# Side-chain swaps in a minibinder against a Pseudomonas DUF7079 protein

The target is a DUF7079 domain-containing protein from an unclassified Pseudomonas.

Target sequence: MIDRERLWLDIAELWLDTEQDEAALRHLAAVLRASGLSREELNAIYLFEVAPLVWPNCWSVAGVWSGFEPSWLIAQCRRNQQRGGWHRLKCRLLRWPMTYANREDWQRVMHML

Starting binder: QRYFKRYAKAMRRLLDALENGGSPDEVSELFEDARYQYELALAEMRDEDDYAEIAEVFRELEELYRRYIRSQ

Computed backbone of the complex, before any changes:
Amino acid sequence: MIDRERLWLDIAELWLDTEQDEAALRHLAAVLRASGLSREELNAIYLFEVAPLVWPNCWSVAGVWSGFEPSWLIAQCRRNQQRGGWHRLKCRLLRWPMTYANREDWQRVMHML
Amino acid sequence: QRYFKRYAKAMRRLLDALENGGSPDEVSELFEDARYQYELALAEMRDEDDYAEIAEVFRELEELYRRYIRSQ
């Protein structure tokens, strides 16, 4: 069984690197497929729960991303999951800059499901 | 360097001000900055697939702003 915490950790890796090889995308697709969630639900996790947490780091100084402390990332994504309508509105209006670096990769993964 | 970083920053500032009840003067200044950065981002954009989505997003933002100002 794939729980939401695993999805948060694996989806967040899209922001650690601006380019993902095909093996990485196929692995992510397999994890997402095993979750049993619909594409709509997976898109909501990507856009409303993970992206708003991690995207500011993609706009920081160039260099190697130091990574995520897993328990911290999980706690923050859970907070985002529980945020209300303003949060979701802000994510929708910011979706392009939040996901620009990996939106093509994400769409490829969605087509592999 | 792309201009959409500045646009994202301007949008966040405006959206935060709208959420937190910013004054009409503050919100108007933030909206004008967001519109300016939006126009700069469009001028630098080369991928036509993104134009319609970004224009729709800005239209939603403008409508939100107009409703806020009217309510003041």
């Amino acid at each position: 069984m794939i729980d939401r915490e695993r999805l948060w950790l694996d989806i967040a890796e899209l922001w650690l690197d601006t380019e993902q090889d095909e093996a990485a995308l196929r692995h992510l697709a397999a994890v997402l497929r095993a979750s049993g969630l619909s594409r709509e639900e997976l898109n909501a996790i990507y856009l409303f729960e993970v992206a708003p947490l991690v995207w500011p780091n993609c706009w920081s100084v160039a260099g190697v991303w130091s990574g995520f402390e897993p328990s911290w990332l999980i706690a923050q994504c859970r907070r985002n999951q529980q945020r209300g309508g303003w949060h979701r509105l802000k994510c929708r209006l910011l979706r392009w800059p939040m996901t620009y670096a990996n939106r093509e990769d994400w769409q490829r993964v969605m087509h592999m499901l | 360097q792309r201009y959409f970083k500045r646009y994202a920053k301007a949008m966040r500032r405006l959206l935060d001000a709208l959420e937190n009840g910013g004054s009409p003067d503050e919100v108007s200044e933030l909206f004008e900055d967001a519109r300016y950065q939006y126009e700069l981002a469009l001028a630098e954009m080369r991928d036509e697939d993104d134009y319609a989505e970004i224009a729709e997003v800005f239209r939603e933002l403008e409508e939100l702003y107009r409703r806020y100002i009217r309510s003041q």

All complexes here are computer models, and the binding outcomes drawn from them are predictions, not measurements.

## Step 1: K5F

Lys5, in the binder's first helix, lies against the target's Trp59 and hydrogen-bonds to its backbone. Binding-wise, the K5F variant is predicted to be improved. Phe5 gives up the hydrogen bond but touches both Trp55 and Trp59 of the target, whose indole rings probably suit an aromatic neighbor. Although binder Met45 loses contact with target Trp96, this variant becomes the parent, the design on which further swaps are made.

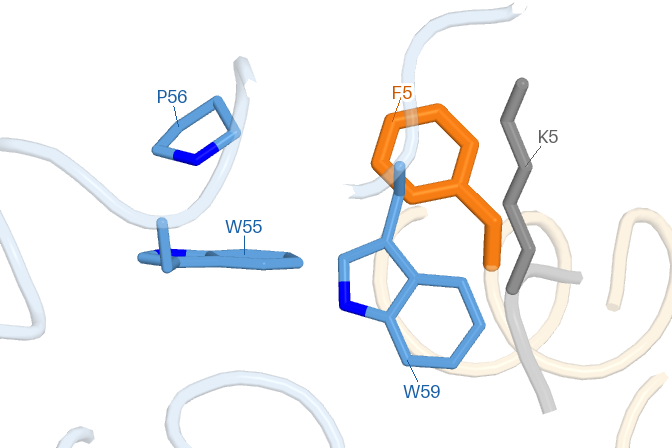
K5F, with the old side chain in gray, the new one in orange, and target Trp55, Pro56 and Trp59 in blue. Throughout, dashed lines are the polar contacts of just the one model drawn; the text counts only contacts that most of the models share.

## Step 2: L15Y/E19L

Farther along helix 1, Leu15 rests on target Lys90 and Leu93, while Glu19 touches target Trp86 and forms a salt bridge with Lys90. With L15Y/E19L, the binder's predicted affinity falls sharply. The variant cannot be placed reliably, so its contacts are unknown. Added bulk at 15, lost charge at 19, or both could be responsible. The parent stays.

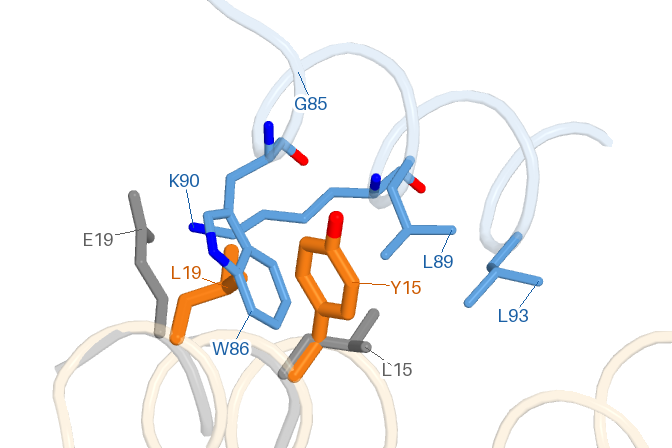
L15Y/E19L laid onto the parent's pose, with target Gly85, Trp86, Leu89, Lys90 and Leu93.

## Step 3: R12K

Arg12 in helix 1 only grazes target Leu94. In terms of modeled binding, R12K is neither a gain nor a loss. Lys12 settles more fully against Leu94, but trading one long, positive side chain for another apparently matters little. Arginine is retained.

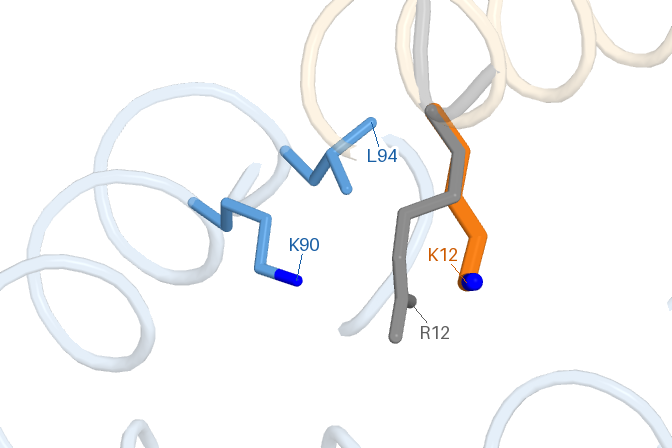
R12K beside target Lys90 and Leu94.

## Step 4: A8E/E53D

Ala8 in helix 1 sits against target Trp55 and Pro97. Glu53 in helix 3 lies along target Arg95 and forms salt bridges with it and Arg103. Relative to the parent, A8E/E53D is predicted to make a far poorer binder. No dependable pose emerges, and the pair is dropped. Glutamate may be too large and polar for the niche at 8, and aspartate may fall short of the arginines, but the effects cannot be separated.

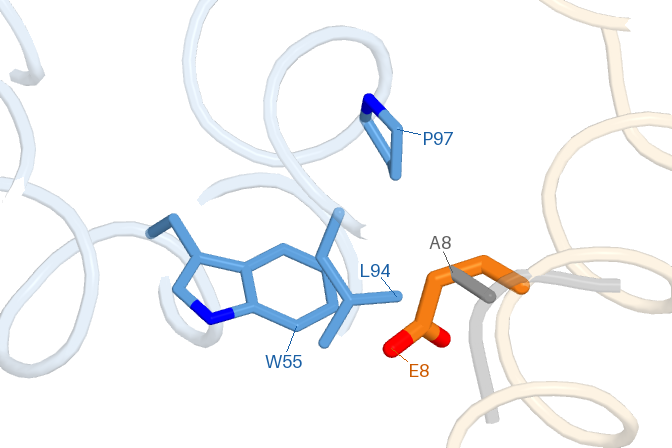
A8E with target Trp55, Leu94 and Pro97.

## Step 5: A8G

This swap removes the methyl group that binder Ala8 presents to target Trp55 and Pro97. Binding-wise, the A8G variant is computed to be improved, and it becomes the parent. Gly8 only brushes target Trp55, Leu94 and Pro97, but other contacts rearrange. Binder Leu15 reaches target Leu94, binder Glu53 hydrogen-bonds to target Trp96, and binder Phe4 leaves target Trp59 and Trp96 for Tyr100. Losing the methyl may let the helix settle more comfortably.

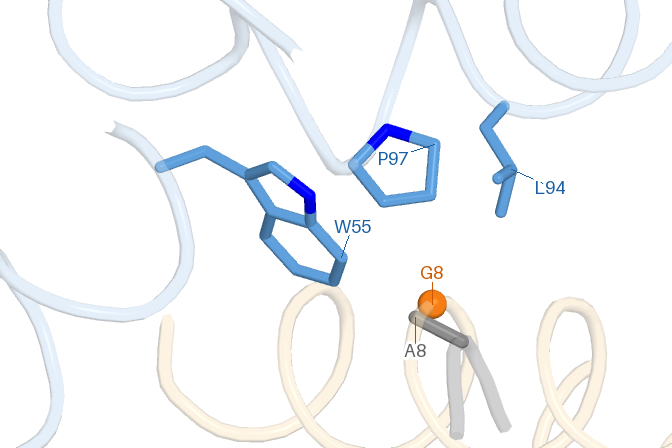
A8G with target Trp55, Leu94 and Pro97.

## Step 6: E19D

Binder Glu19, which touches target Trp86 and pairs with Lys90, is shortened by one carbon. With E19D, the expected affinity for the target falls. Asp19 keeps both interactions and adds a hydrogen bond to Trp86, so the contacts do not explain the loss. Glutamate, whose longer reach may give better geometry, stays.

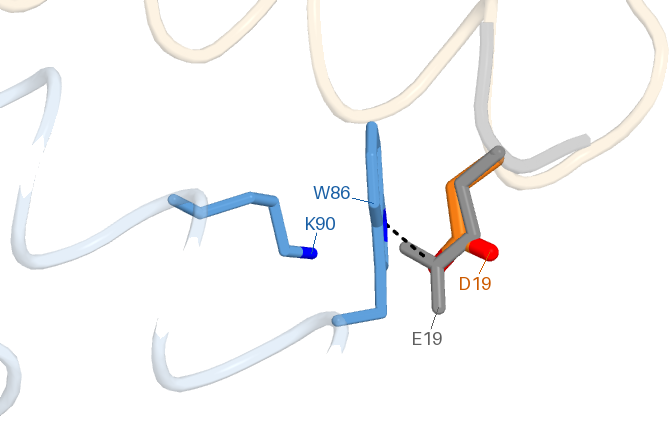
E19D beside target Trp86 and Lys90.

## Step 7: F4G/L61V

Phe4 in helix 1 leans on target Tyr100, and Leu61 in helix 3 skims target Leu93. In terms of predicted binding, F4G/L61V is an improvement over the parent, and both swaps are carried forward.

Gly4 makes only glancing contact with target Trp96, Pro97 and Tyr100, while Val61 fits against Leu93. Binder Tyr3 and Tyr7 now meet Trp96, and the backbone of binder Gln1 hydrogen-bonds to Tyr100. In exchange, binder Met11 leaves target Leu93 and Leu94, and binder Glu53 loses its hydrogen bond to Trp96. Less bulk may make room for the tyrosines, though neither swap can be credited alone.

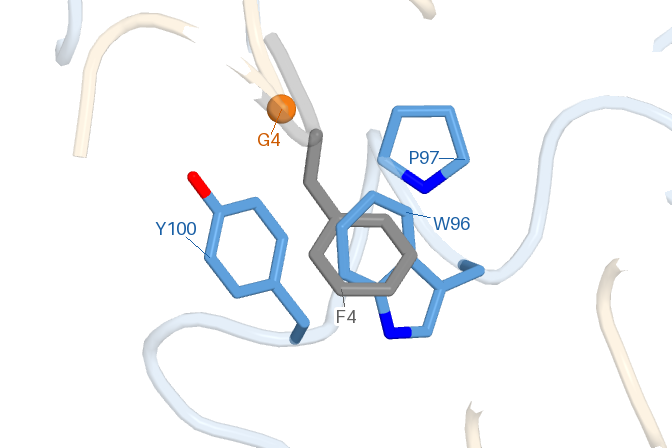
F4G with target Trp96, Pro97 and Tyr100.

## Step 8: R2Q

Arg2, at the start of helix 1, has no lasting contact with the target in the parent. R2Q is predicted to make an equivalent binder. Gln2 just grazes target Trp59, suggesting a peripheral position where charge counts for little. The swap is not kept.

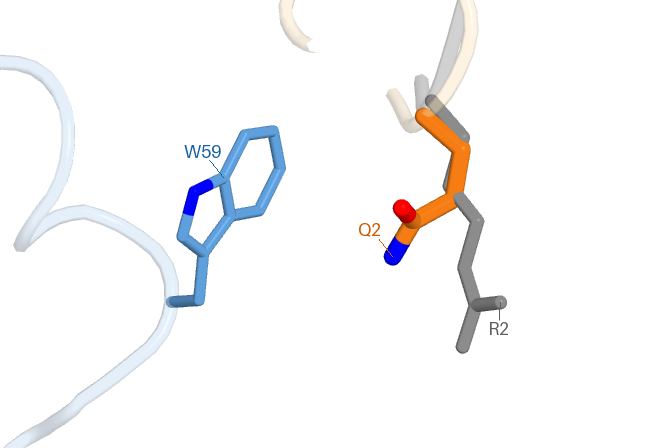
R2Q with target Trp59.

## Step 9: D16N/A55R

Asp16 in helix 1 forms a salt bridge with target Lys90, while Ala55 in helix 3 has no regular partner on the target. Binding-wise, the D16N/A55R variant is modeled as essentially unchanged. Asn16 hydrogen-bonds to Lys90, plausibly making up for the ion pair, and Arg55 finds no partner either. The parent stands.

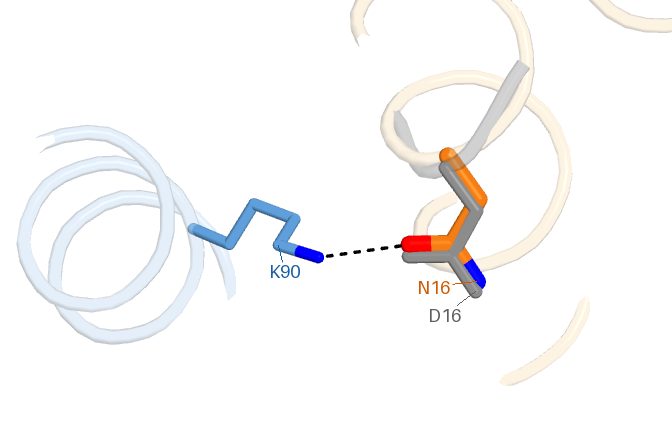
D16N beside target Lys90.

## Step 10: E19Q/E56R

Binder Glu19 engages target Trp86 and Lys90, whereas Glu56 in helix 3 makes no persistent contact. With E19Q/E56R, computed affinity falls steeply, and the pair is dropped.

Gln19 stays on Trp86 but offers Lys90 a hydrogen bond in place of the salt bridge, and the pose shifts. Binder Tyr7 hydrogen-bonds to the backbone of target Leu93, and binder Met11 and Leu18 reach Leu93 and Trp86, respectively. However, binder Leu15 leaves target Leu94, and binder Asp50 lets go of target Trp96. Both swaps make the binder more positive, which may suit this lysine- and arginine-bearing site poorly.

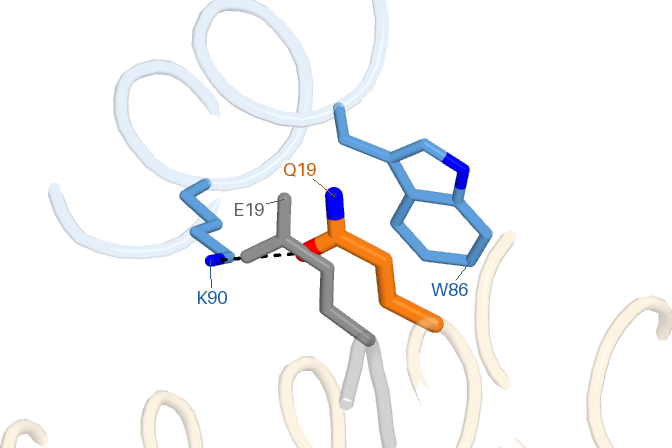
E19Q beside target Trp86 and Lys90.

## Step 11: L15Y/V57R

Binder Leu15 lies across target Lys90, Leu93 and Leu94, and Val57 in helix 3 also meets Leu93. In terms of predicted binding, L15Y/V57R is a large setback from the parent, which is retained.

Tyr15 spreads over target Trp86, Leu89, Lys90 and Leu93, hydrogen-bonding to the backbones of Trp86 and Lys90, while Arg57 remains on Leu93. The salt bridges from binder Glu19 to target Lys90 and from binder Glu60 to target Arg92 disappear. Either larger side chain may crowd the patch and disturb these pairs.

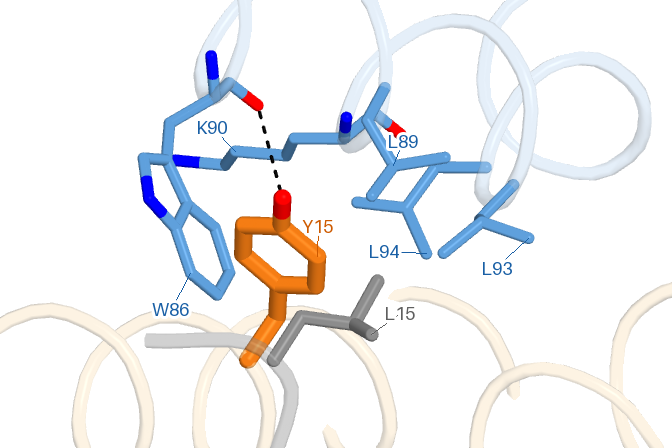
L15Y with target Trp86, Leu89, Lys90, Leu93 and Leu94.

## Step 12: E19N

A shorter, neutral amide replaces binder Glu19, the partner of target Trp86 and Lys90. Relative to the parent, E19N is expected to make a poorer binder. Asn19 still touches Trp86, as binder Leu15 now does, but the salt bridge is gone. Together with E19D, this suggests that reach matters here, probably alongside charge. Glutamate remains.

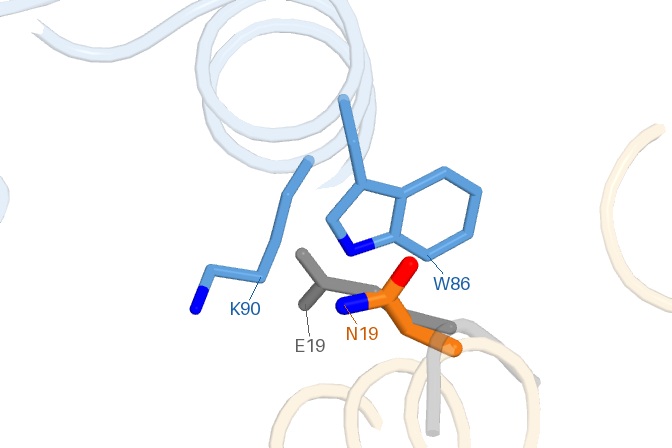
E19N beside target Trp86 and Lys90.

## Step 13: Q1S

Gln1, in the binder's N-terminal loop, hydrogen-bonds through its backbone to target Tyr100. Binding-wise, the Q1S variant is predicted to be about the same. Ser1 loses that bond and lightly touches target Trp59, so the bond at this chain end probably contributes little. The parent is unchanged.

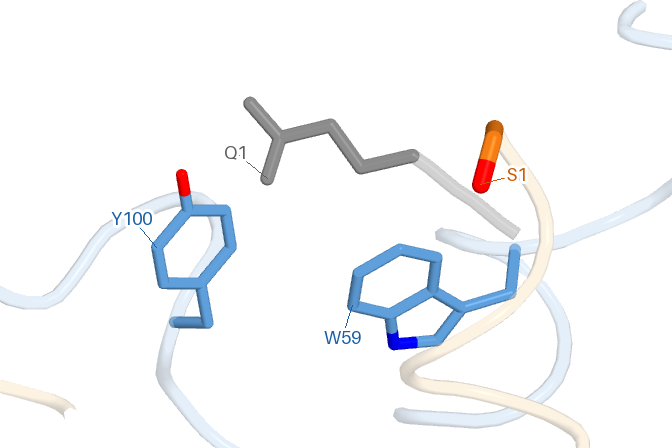
Q1S with target Trp59 and Tyr100.

## Step 14: D16N

Binder Asp16, paired with target Lys90, is now swapped on its own. With D16N, modeled affinity stays about where it was. Asn16 again hydrogen-bonds to Lys90, which suggests that a neutral polar partner suffices here, at least with binder Glu19 present. The parent keeps aspartate.

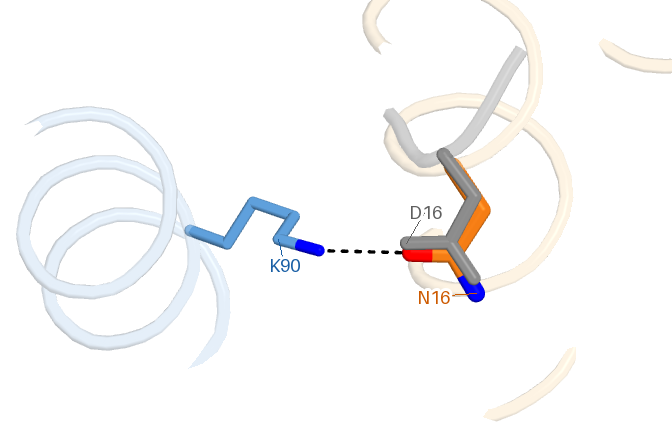
D16N with target Lys90.

## Step 15: G4S

Gly4 in helix 1 is only in faint contact with target Trp96, Pro97 and Tyr100. In terms of computed binding, G4S neither gains nor loses ground. Ser4 rests on Trp96 and Tyr100, binder Ala41 reaches Trp96, and binder Arg46 meets Tyr100 and hydrogen-bonds to its backbone. Meanwhile, the binder loses its Gln1 hydrogen bond to Tyr100, along with its Tyr3 contact and Asp50 hydrogen bond to Trp96. These changes appear to cancel, and glycine stays.

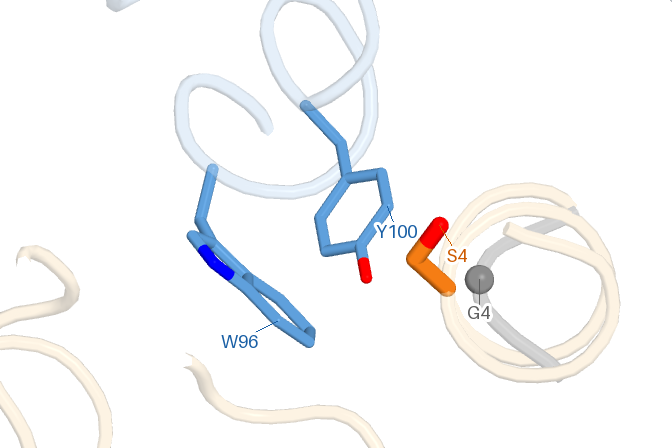
G4S beside target Trp96 and Tyr100.

## Step 16: L18R/E60S

Leu18 in helix 1 skims target Trp86. Glu60 in helix 3 forms a salt bridge with target Arg92 and lies against Leu93. Relative to the parent, L18R/E60S is predicted to make a much poorer binder. The model offers no trustworthy placement, and the pair is dropped. Removing an acidic partner or adding a positive charge near this basic surface could each contribute.

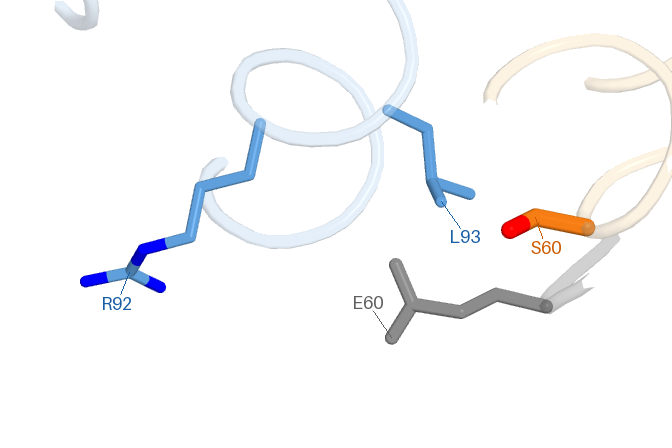
E60S with target Arg92 and Leu93.

## The resulting design: F4G/K5F/A8G/L61V

The best design overall is the parent formed in step 7. It is predicted to bind far better than the starting binder, and its interface is modeled with confidence.

Final binder: QRYGFRYGKAMRRLLDALENGGSPDEVSELFEDARYQYELALAEMRDEDDYAEIAEVFREVEELYRRYIRSQ

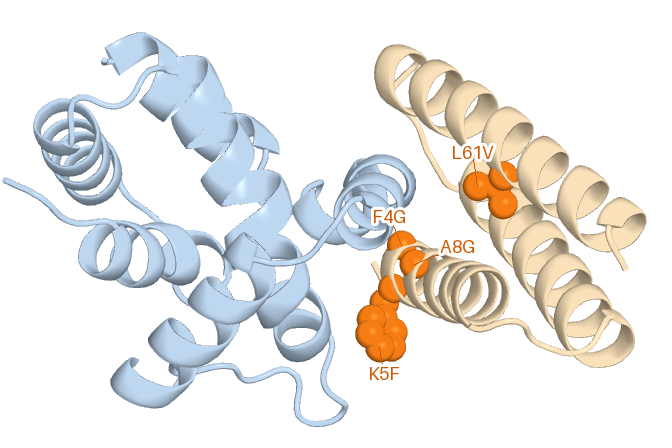
The whole final complex, with the target in pale blue, the binder in pale orange, and side chains that differ from the start as orange spheres.

## What this target wants from a binder

Along binder helix 1, the predictions favor an aromatic ring at 5, which ends up against target Trp55 and Pro56, with small residues nearby. Glycine is preferred to alanine at 8, and glycine and serine serve about equally at 4, although the gain from shrinking that position is seen only together with valine at 61.

The modeled interface has two main nonpolar centers. Target Trp96 is surrounded by binder Tyr3, Tyr7, Met45 and Ile54, with a hydrogen bond from Asp50. Target Leu93 is covered by binder Leu15, Val57 and Val61, all modest aliphatic side chains.

Around these, the models place acids opposite the target's basic residues. Binder Glu19, facing target Lys90, has the clearest support, since both aspartate and asparagine weaken predicted binding. Binder Glu53 pairs with target Arg95 and Arg103, and binder Glu60 with target Arg92, but the evidence for their importance comes only from double swaps. Binder positions 1, 2, 12, 16 and 55 tolerate the alternatives tried.

The predictions argue against shortening or neutralizing binder Glu19. Less certainly, because those swaps come in pairs, they also disfavor glutamate at 8, tyrosine at 15, and arginine at 18, 56 or 57.